# Designing a minibinder against a heavy-metal-associated domain

The target is a heavy-metal-associated domain-containing protein from Bacillaceae.

Target sequence: MESGSWKLEGVKTKEDADKVLQALNSVWGVRKAEVNLNSGEAIVSFDEKAATYDDFAQAVIDSGYKVGGSKDEGL

Starting minibinder sequence: SEAEKEEILREFEEALGGLPERPRIAFRILVREFVFSERGLRFLLETARELQGLSEDEFFERMGKFLRRLRRMSPRAAARFVEIMHSQ

Structure prediction before any mutation:
Amino acid sequence: MESGSWKLEGVKTKEDADKVLQALNSVWGVRKAEVNLNSGEAIVSFDEKAATYDDFAQAVIDSGYKVGGSKDEGL
Amino acid sequence: SEAEKEEILREFEEALGGLPERPRIAFRILVREFVFSERGLRFLLETARELQGLSEDEFFERMGKFLRRLRRMSPRAAARFVEIMHSQ
């Protein structure tokens, strides 16, 4: 069992938070996911046998939001 | 070709028979609601075959590998599958 957290960019409304939360919960192996609008943070706990930290970050990106810290990617 | 896809789908339906009820339903809904290439259907068939006969821990872990790859093909398909796996 592992946990991870990171800052979110562009998550200002409850609708934004709900979309991020839905994306986090779509990762197989998630145990608990929370999004805090006041701090702009996402927190997850997960089973490392089935999921990685990158799985959650990618799911958030796929839903249209950025995770904290830059990603230098040519997409 | 459509004929090749139909053959794969027939084999796929046979493979589903060896799975627990919830993943069986999830796979059926997946192929009903999304359009897959012939290669994508083979990926689903191979996955359905590999999930049979596994311990609960092995099944849980292998599902993670499957869904990570499915998400790369279609984030919506992967999310839908997980939703069905968690429904009652």

All structures and outcomes here are computed rather than measured, and each design is judged on its predicted interface.

## Helix 4 and the target's W28 and D55

Round 1 makes the mutation R68V, and the variant ranks far worse than the baseline, the best design so far, which at this point is the starting sequence. On the binder's helix 4, R68 forms a salt bridge with target D55, packs against it, and hydrogen bonds to the backbone of target A50. With valine there, the prediction finds no reliable binding pose. A short, uncharged side chain can supply neither polar interaction, which probably accounts for the loss.

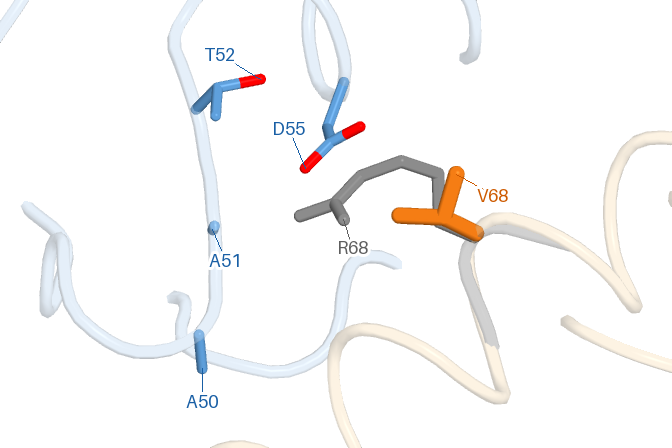
R68V overlaid on the baseline pose near target A50, A51, T52 and D55, with the old side chain in gray, the new one in orange and target residues in blue. In every panel, a dashed line is a polar contact in that particular model; the description keeps to bonds found in a majority of the models.

Round 2 combines M63I with R68Q and also ranks far worse. In the baseline, binder M63 rests against W28, a tryptophan in a target loop. Isoleucine is hydrophobic too, but its branched shape is less adaptable, while glutamine at 68 can donate hydrogen bonds but cannot form a salt bridge. The complex is too uncertain to read, and either mutation could be responsible.

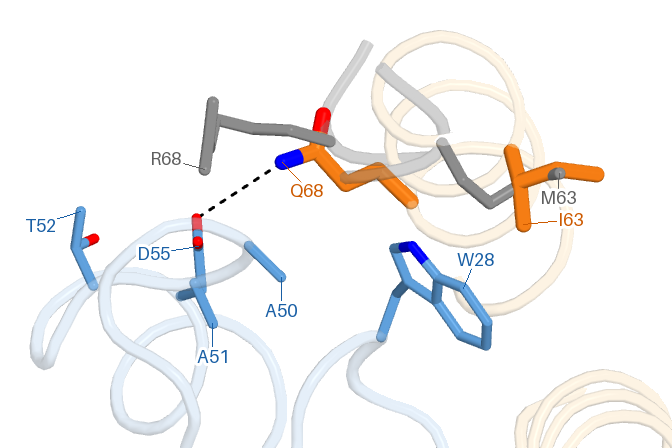
R68Q and M63I with target W28, A50, A51, T52 and D55.

In round 3, M63K and R71F together rank far below the baseline. Lysine puts a charge where methionine meets the target's W28 ring, and phenylalanine cannot make the hydrogen bond from binder R71 to the backbone of target S26. Both are plausible costs, but no dependable pose emerges, and their effects cannot be separated.

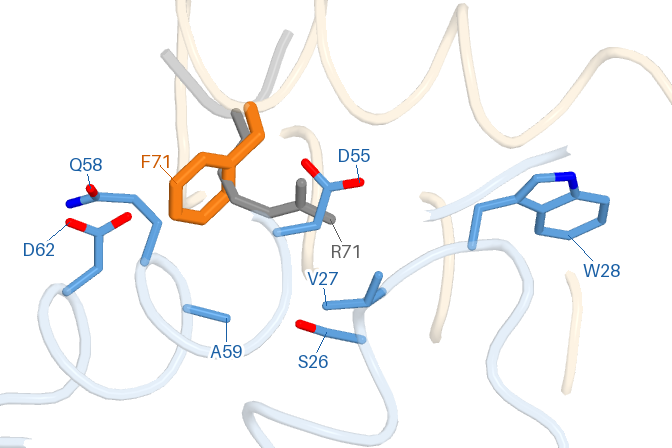
R71F superimposed on the baseline pose, with target S26, V27, W28, D55, Q58, A59 and D62.

Round 4 tries L67F alone, and it ranks far worse. Binder L67 also lies against target W28, so an aromatic ring might seem a natural partner, yet the model cannot place this variant with confidence. The contacts leave the reason open, but keeping this position hydrophobic is evidently not enough.

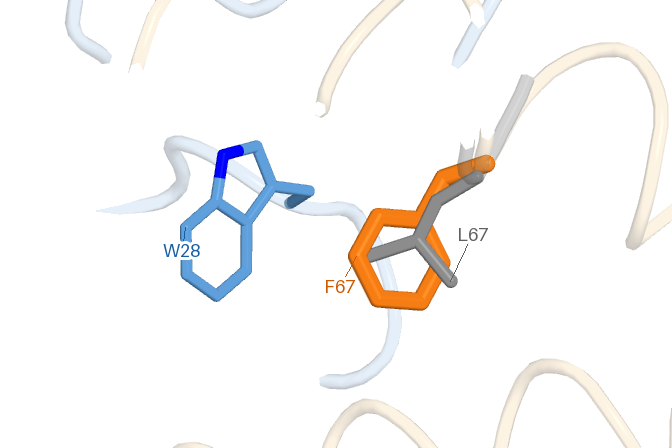
L67F beside target W28.

G64V, in round 5, ranks far worse as well. Binder G64 only grazes target W28 and A50, and valine makes no consistent contact in its place. The pose shifts, and binder R71, R72 and R76 pick up contacts with target S26, D62 and Q22, respectively. Meanwhile binder F60 loses its backbone hydrogen bond to target W28 and its packing on G29 and D47. Glycine's lack of a side chain may be what lets this end of the helix sit close to the target.

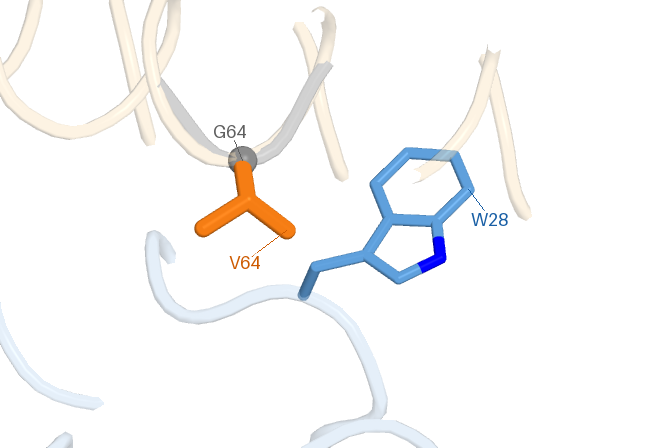
G64V near target W28, with the baseline binder overlaid on the variant's pose.

## Helix 5 and the rim of the W28 loop

Round 6 pairs L67T with V82Y, and the result ranks far worse. Threonine offers target W28 less hydrophobic surface than leucine does. On the binder's helix 5, tyrosine replaces a compact valine that sits against target S26. Lost packing or crowding could each matter, but without a trustworthy pose neither can be singled out.

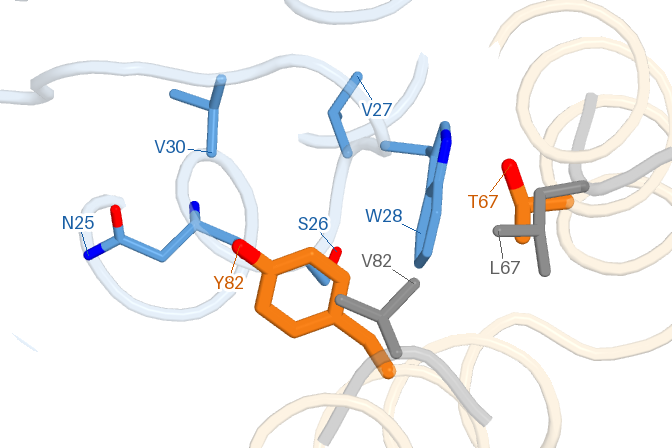
V82Y and L67T with target N25, S26, V27, W28 and V30.

Round 7 introduces V82T and H86Y, which together rank far worse. Threonine is about the size of valine but brings a hydroxyl to the contact with target S26. Tyrosine enlarges binder position 86, where histidine only brushes target W28. The prediction settles on no clear pose, so the cost cannot be assigned to either mutation.

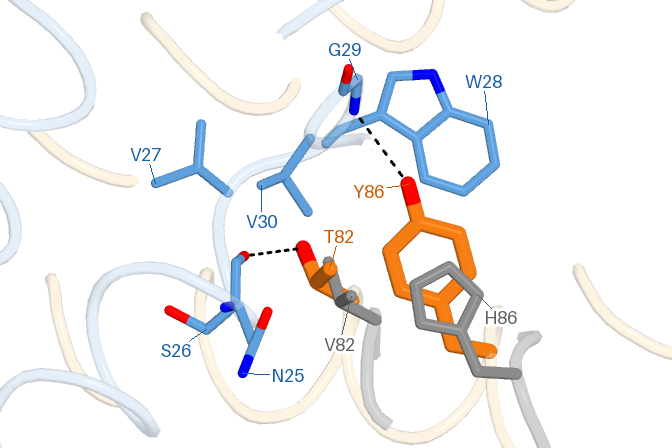
V82T and H86Y with the target stretch from N25 to V30.

With F60E in round 8, the design ranks far worse. Binder F60, on helix 4, hydrogen bonds through the backbone to target W28 and packs against W28, G29, D47 and A50. Glutamate removes that broad ring and brings a negative charge toward the target's acidic D47. Both changes probably hurt, though the variant has no reliable pose to confirm it.

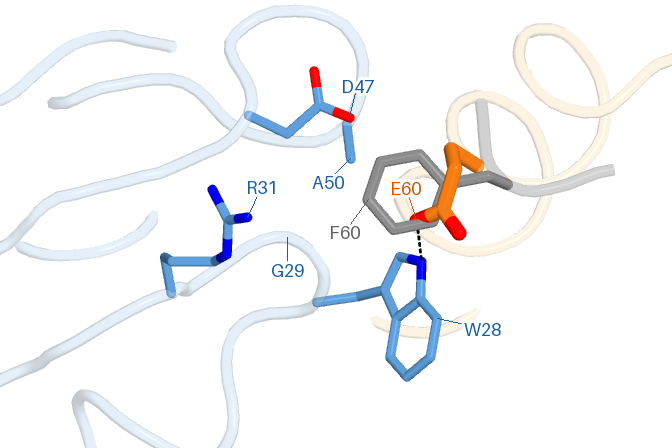
F60E with target W28, G29, R31, D47 and A50.

Round 9 combines R68Y and M85V and lands far below the baseline in rank. Tyrosine cannot reproduce arginine's salt bridge to target D55, and valine has less reach than binder M85, which touches target W28. Again the binder's placement is uncertain. Every replacement of R68 so far removes its charge and fares badly, although only R68V tests the position alone.

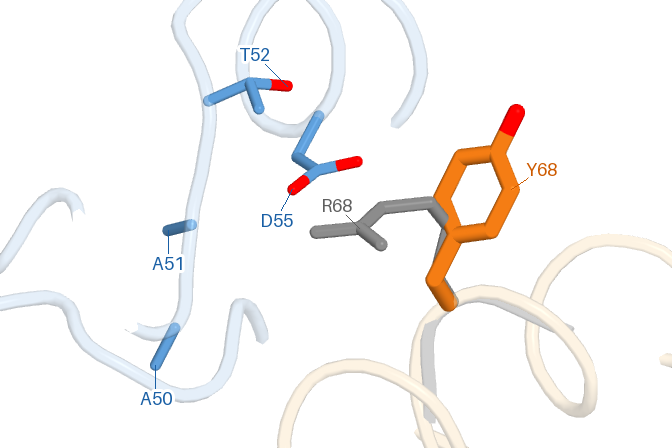
R68Y overlaid on the baseline pose, with target A50, A51, T52 and D55.

Round 10 tries F60E together with H86R, and the pair ranks far worse. This time there is a pose to inspect. Binder E60 keeps the backbone hydrogen bond and packing with target W28 and adds another hydrogen bond to it. However, it lacks phenylalanine's packing on target G29, D47 and A50, and its charge lies close to the like charge of D47.

Binder R86 reaches the backbone of target V30 with a hydrogen bond, and binder A79 now touches target S26. These additions apparently cannot offset the lost packing and likely repulsion, which fits the result for F60E alone.

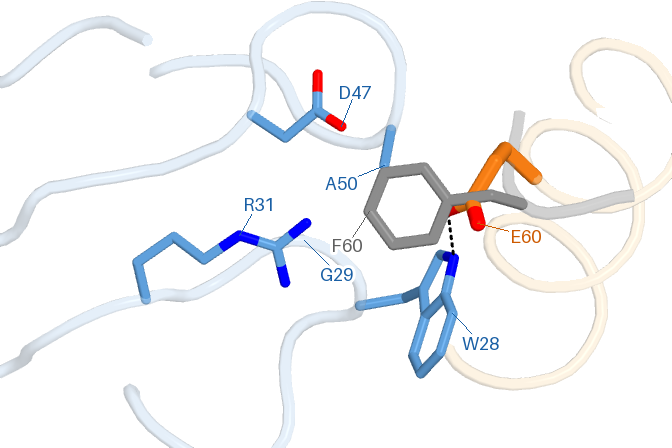
F60E in the double mutant, with target W28, G29, R31, D47 and A50.

## The pocket around target W28

In round 11, E2P with L67N ranks better. Where leucine simply packs against target W28, binder N67 hydrogen bonds to the backbone of target S26 and W28 and packs on V27 and W28. Asparagine's amide can both donate and accept hydrogen bonds, which suits the exposed backbone of a loop. Binder R71 also gains a salt bridge with target D55, while binder F60 loses its contact with target G29.

Position 2, on the binder's helix 1, has no consistent target contact as either glutamate or proline. The contacts therefore point toward N67, but neither mutation is isolated, so the credit belongs to the pair. Both are carried into the new baseline.

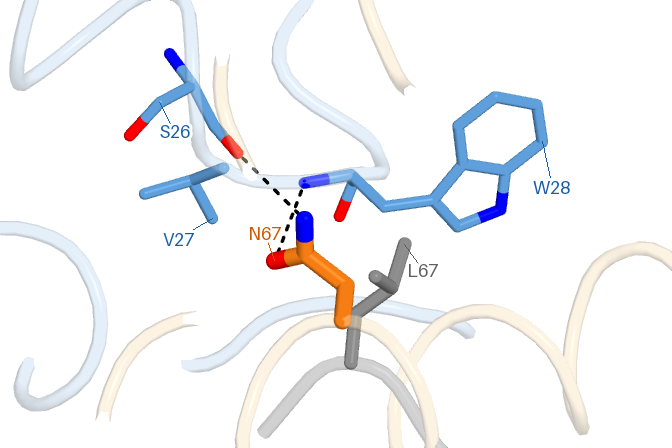
L67N with target S26, V27 and W28.

Round 12 makes M63A on this baseline and ranks far worse. Alanine still touches target W28, binder F81 joins it there, and binder H86 gains packing and a hydrogen bond with the backbone of target G29. Against that, binder F60 loses its packing on target D47 and A50, and binder N67 loses target V27. Methionine's length may hold the tryptophan in a way that lets the neighboring contacts form.

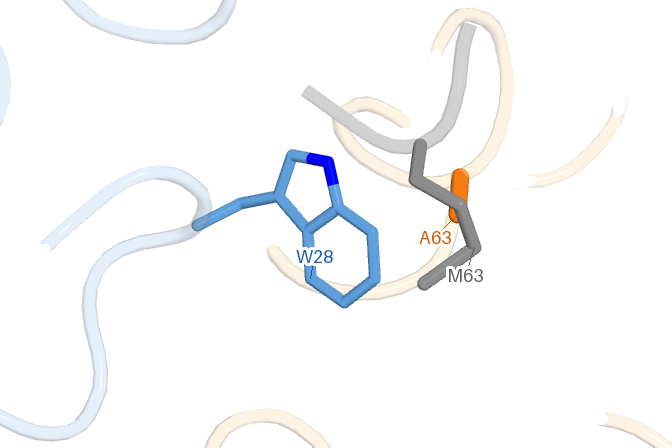
M63A beside target W28.

M85L, the mutation in round 13, ranks far worse despite being chemically conservative. Binder M85 lies against target W28, and with leucine the model offers no convincing pose. A slender, flexible methionine may fit beside the ring where a branched side chain does not, a reading that also fits the M85V variant.

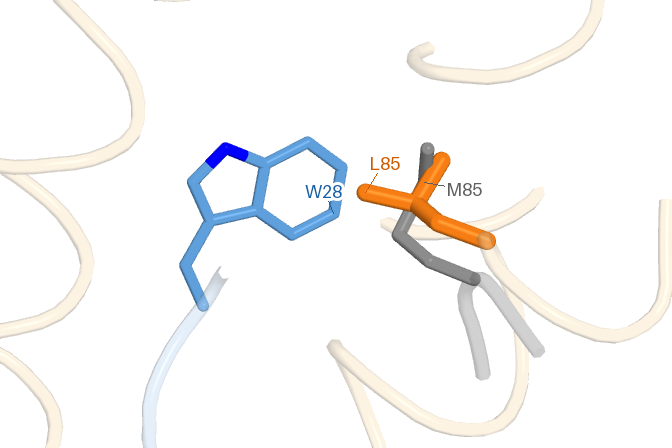
M85L beside target W28.

Round 14 tests G64F, which ranks far worse. Unlike the glycine it replaces, the ring packs against target A50 and D55. But the pose shifts, and binder F60 loses its backbone hydrogen bond to target W28 and its packing on D47, just as it does with G64V. Added bulk at 64 seems to displace the binder at the expense of more useful contacts.

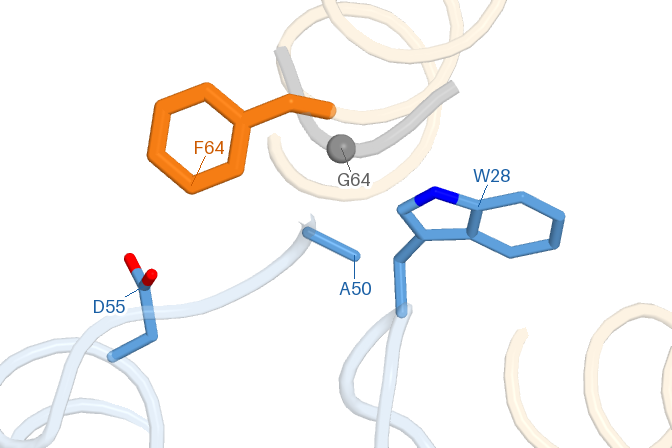
G64F with target W28, A50 and D55.

Round 15 makes N67Y, and the design ranks better. Tyrosine gives up asparagine's hydrogen bonds to the target backbone, but keeps the packing on target V27 and W28 and extends it to D55. Around it, binder F60 regains target G29, binder R68 hydrogen bonds to the backbone of target A50, and binder R71 packs on target Q58. Y67 joins P2 in the baseline.

Reach alone cannot explain this, because the similar phenylalanine fares so badly in round 4. Tyrosine's hydroxyl may be better suited to the polar surroundings of target D55, although it makes no identified hydrogen bond. The phenylalanine variant also lacks E2P, so the comparison is not exact.

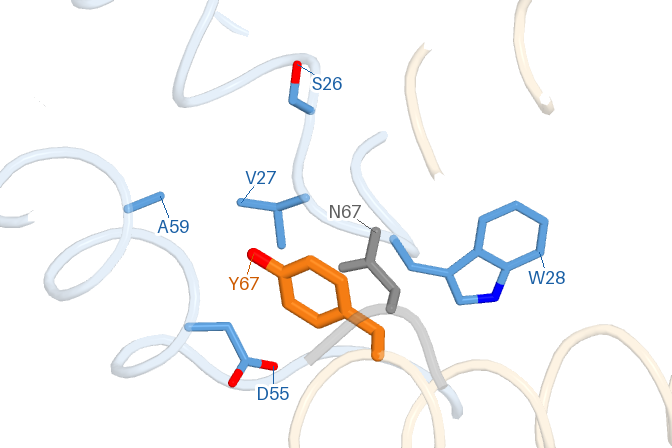
N67Y with target S26, V27, W28, D55 and A59.

In round 16, V82H ranks far worse. In the current baseline, binder V82 nestles against target S26, V27 and W28, and histidine there leaves the pose unresolved. A larger, more polar ring probably fits this spot poorly. The tyrosine and threonine variants agree with a preference for a small nonpolar residue, though each carries another mutation.

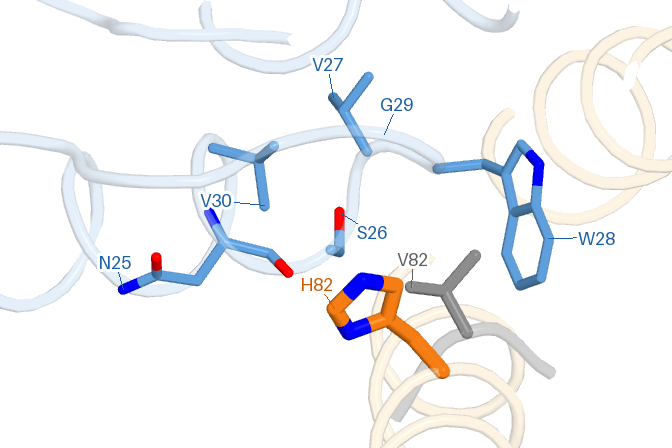
V82H with the target stretch from N25 to V30.

## The interface as a whole

The best design is the one from round 15, which differs from the start by E2P and L67Y. It ranks far better than the starting design, and its interface is predicted with confidence.

Final sequence: SPAEKEEILREFEEALGGLPERPRIAFRILVREFVFSERGLRFLLETARELQGLSEDEFFERMGKFYRRLRRMSPRAAARFVEIMHSQ

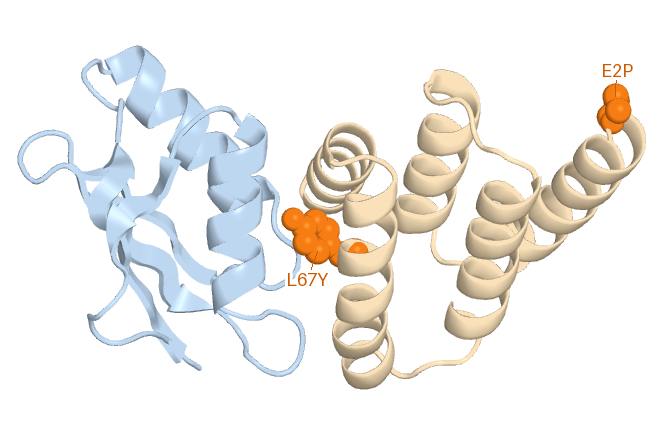
The whole final complex, with the target in pale blue, the binder in pale orange and the side chains that differ from the start as orange spheres.

The predictions favor a binder that surrounds target W28 with closely fitted, largely hydrophobic side chains: phenylalanine at 60, flexible methionines at 63 and 85, and a compact valine at 82. At binder position 67 they favor tyrosine, spanning from the target's W28 loop to D55, with asparagine as a lower-ranked alternative. Both are seen only alongside P2, whose own contribution is unknown.

Beside this pocket, the modelled interface pairs binder R68 and R71 with target D55, and the results support a long, positive side chain most directly at 68. Binder P75 against target D62 and a hydrogen bond from binder E83 to target Q22 complete the rim, though neither position is varied.

The predictions argue against bulk in place of binder G64, a negative charge at 60 near target D47, removing the charge at 68, and shortening or branching the methionines. They also suggest checking what a mutation does to its neighbors, since new contacts do not rescue the variants that loosen binder F60 from target D47.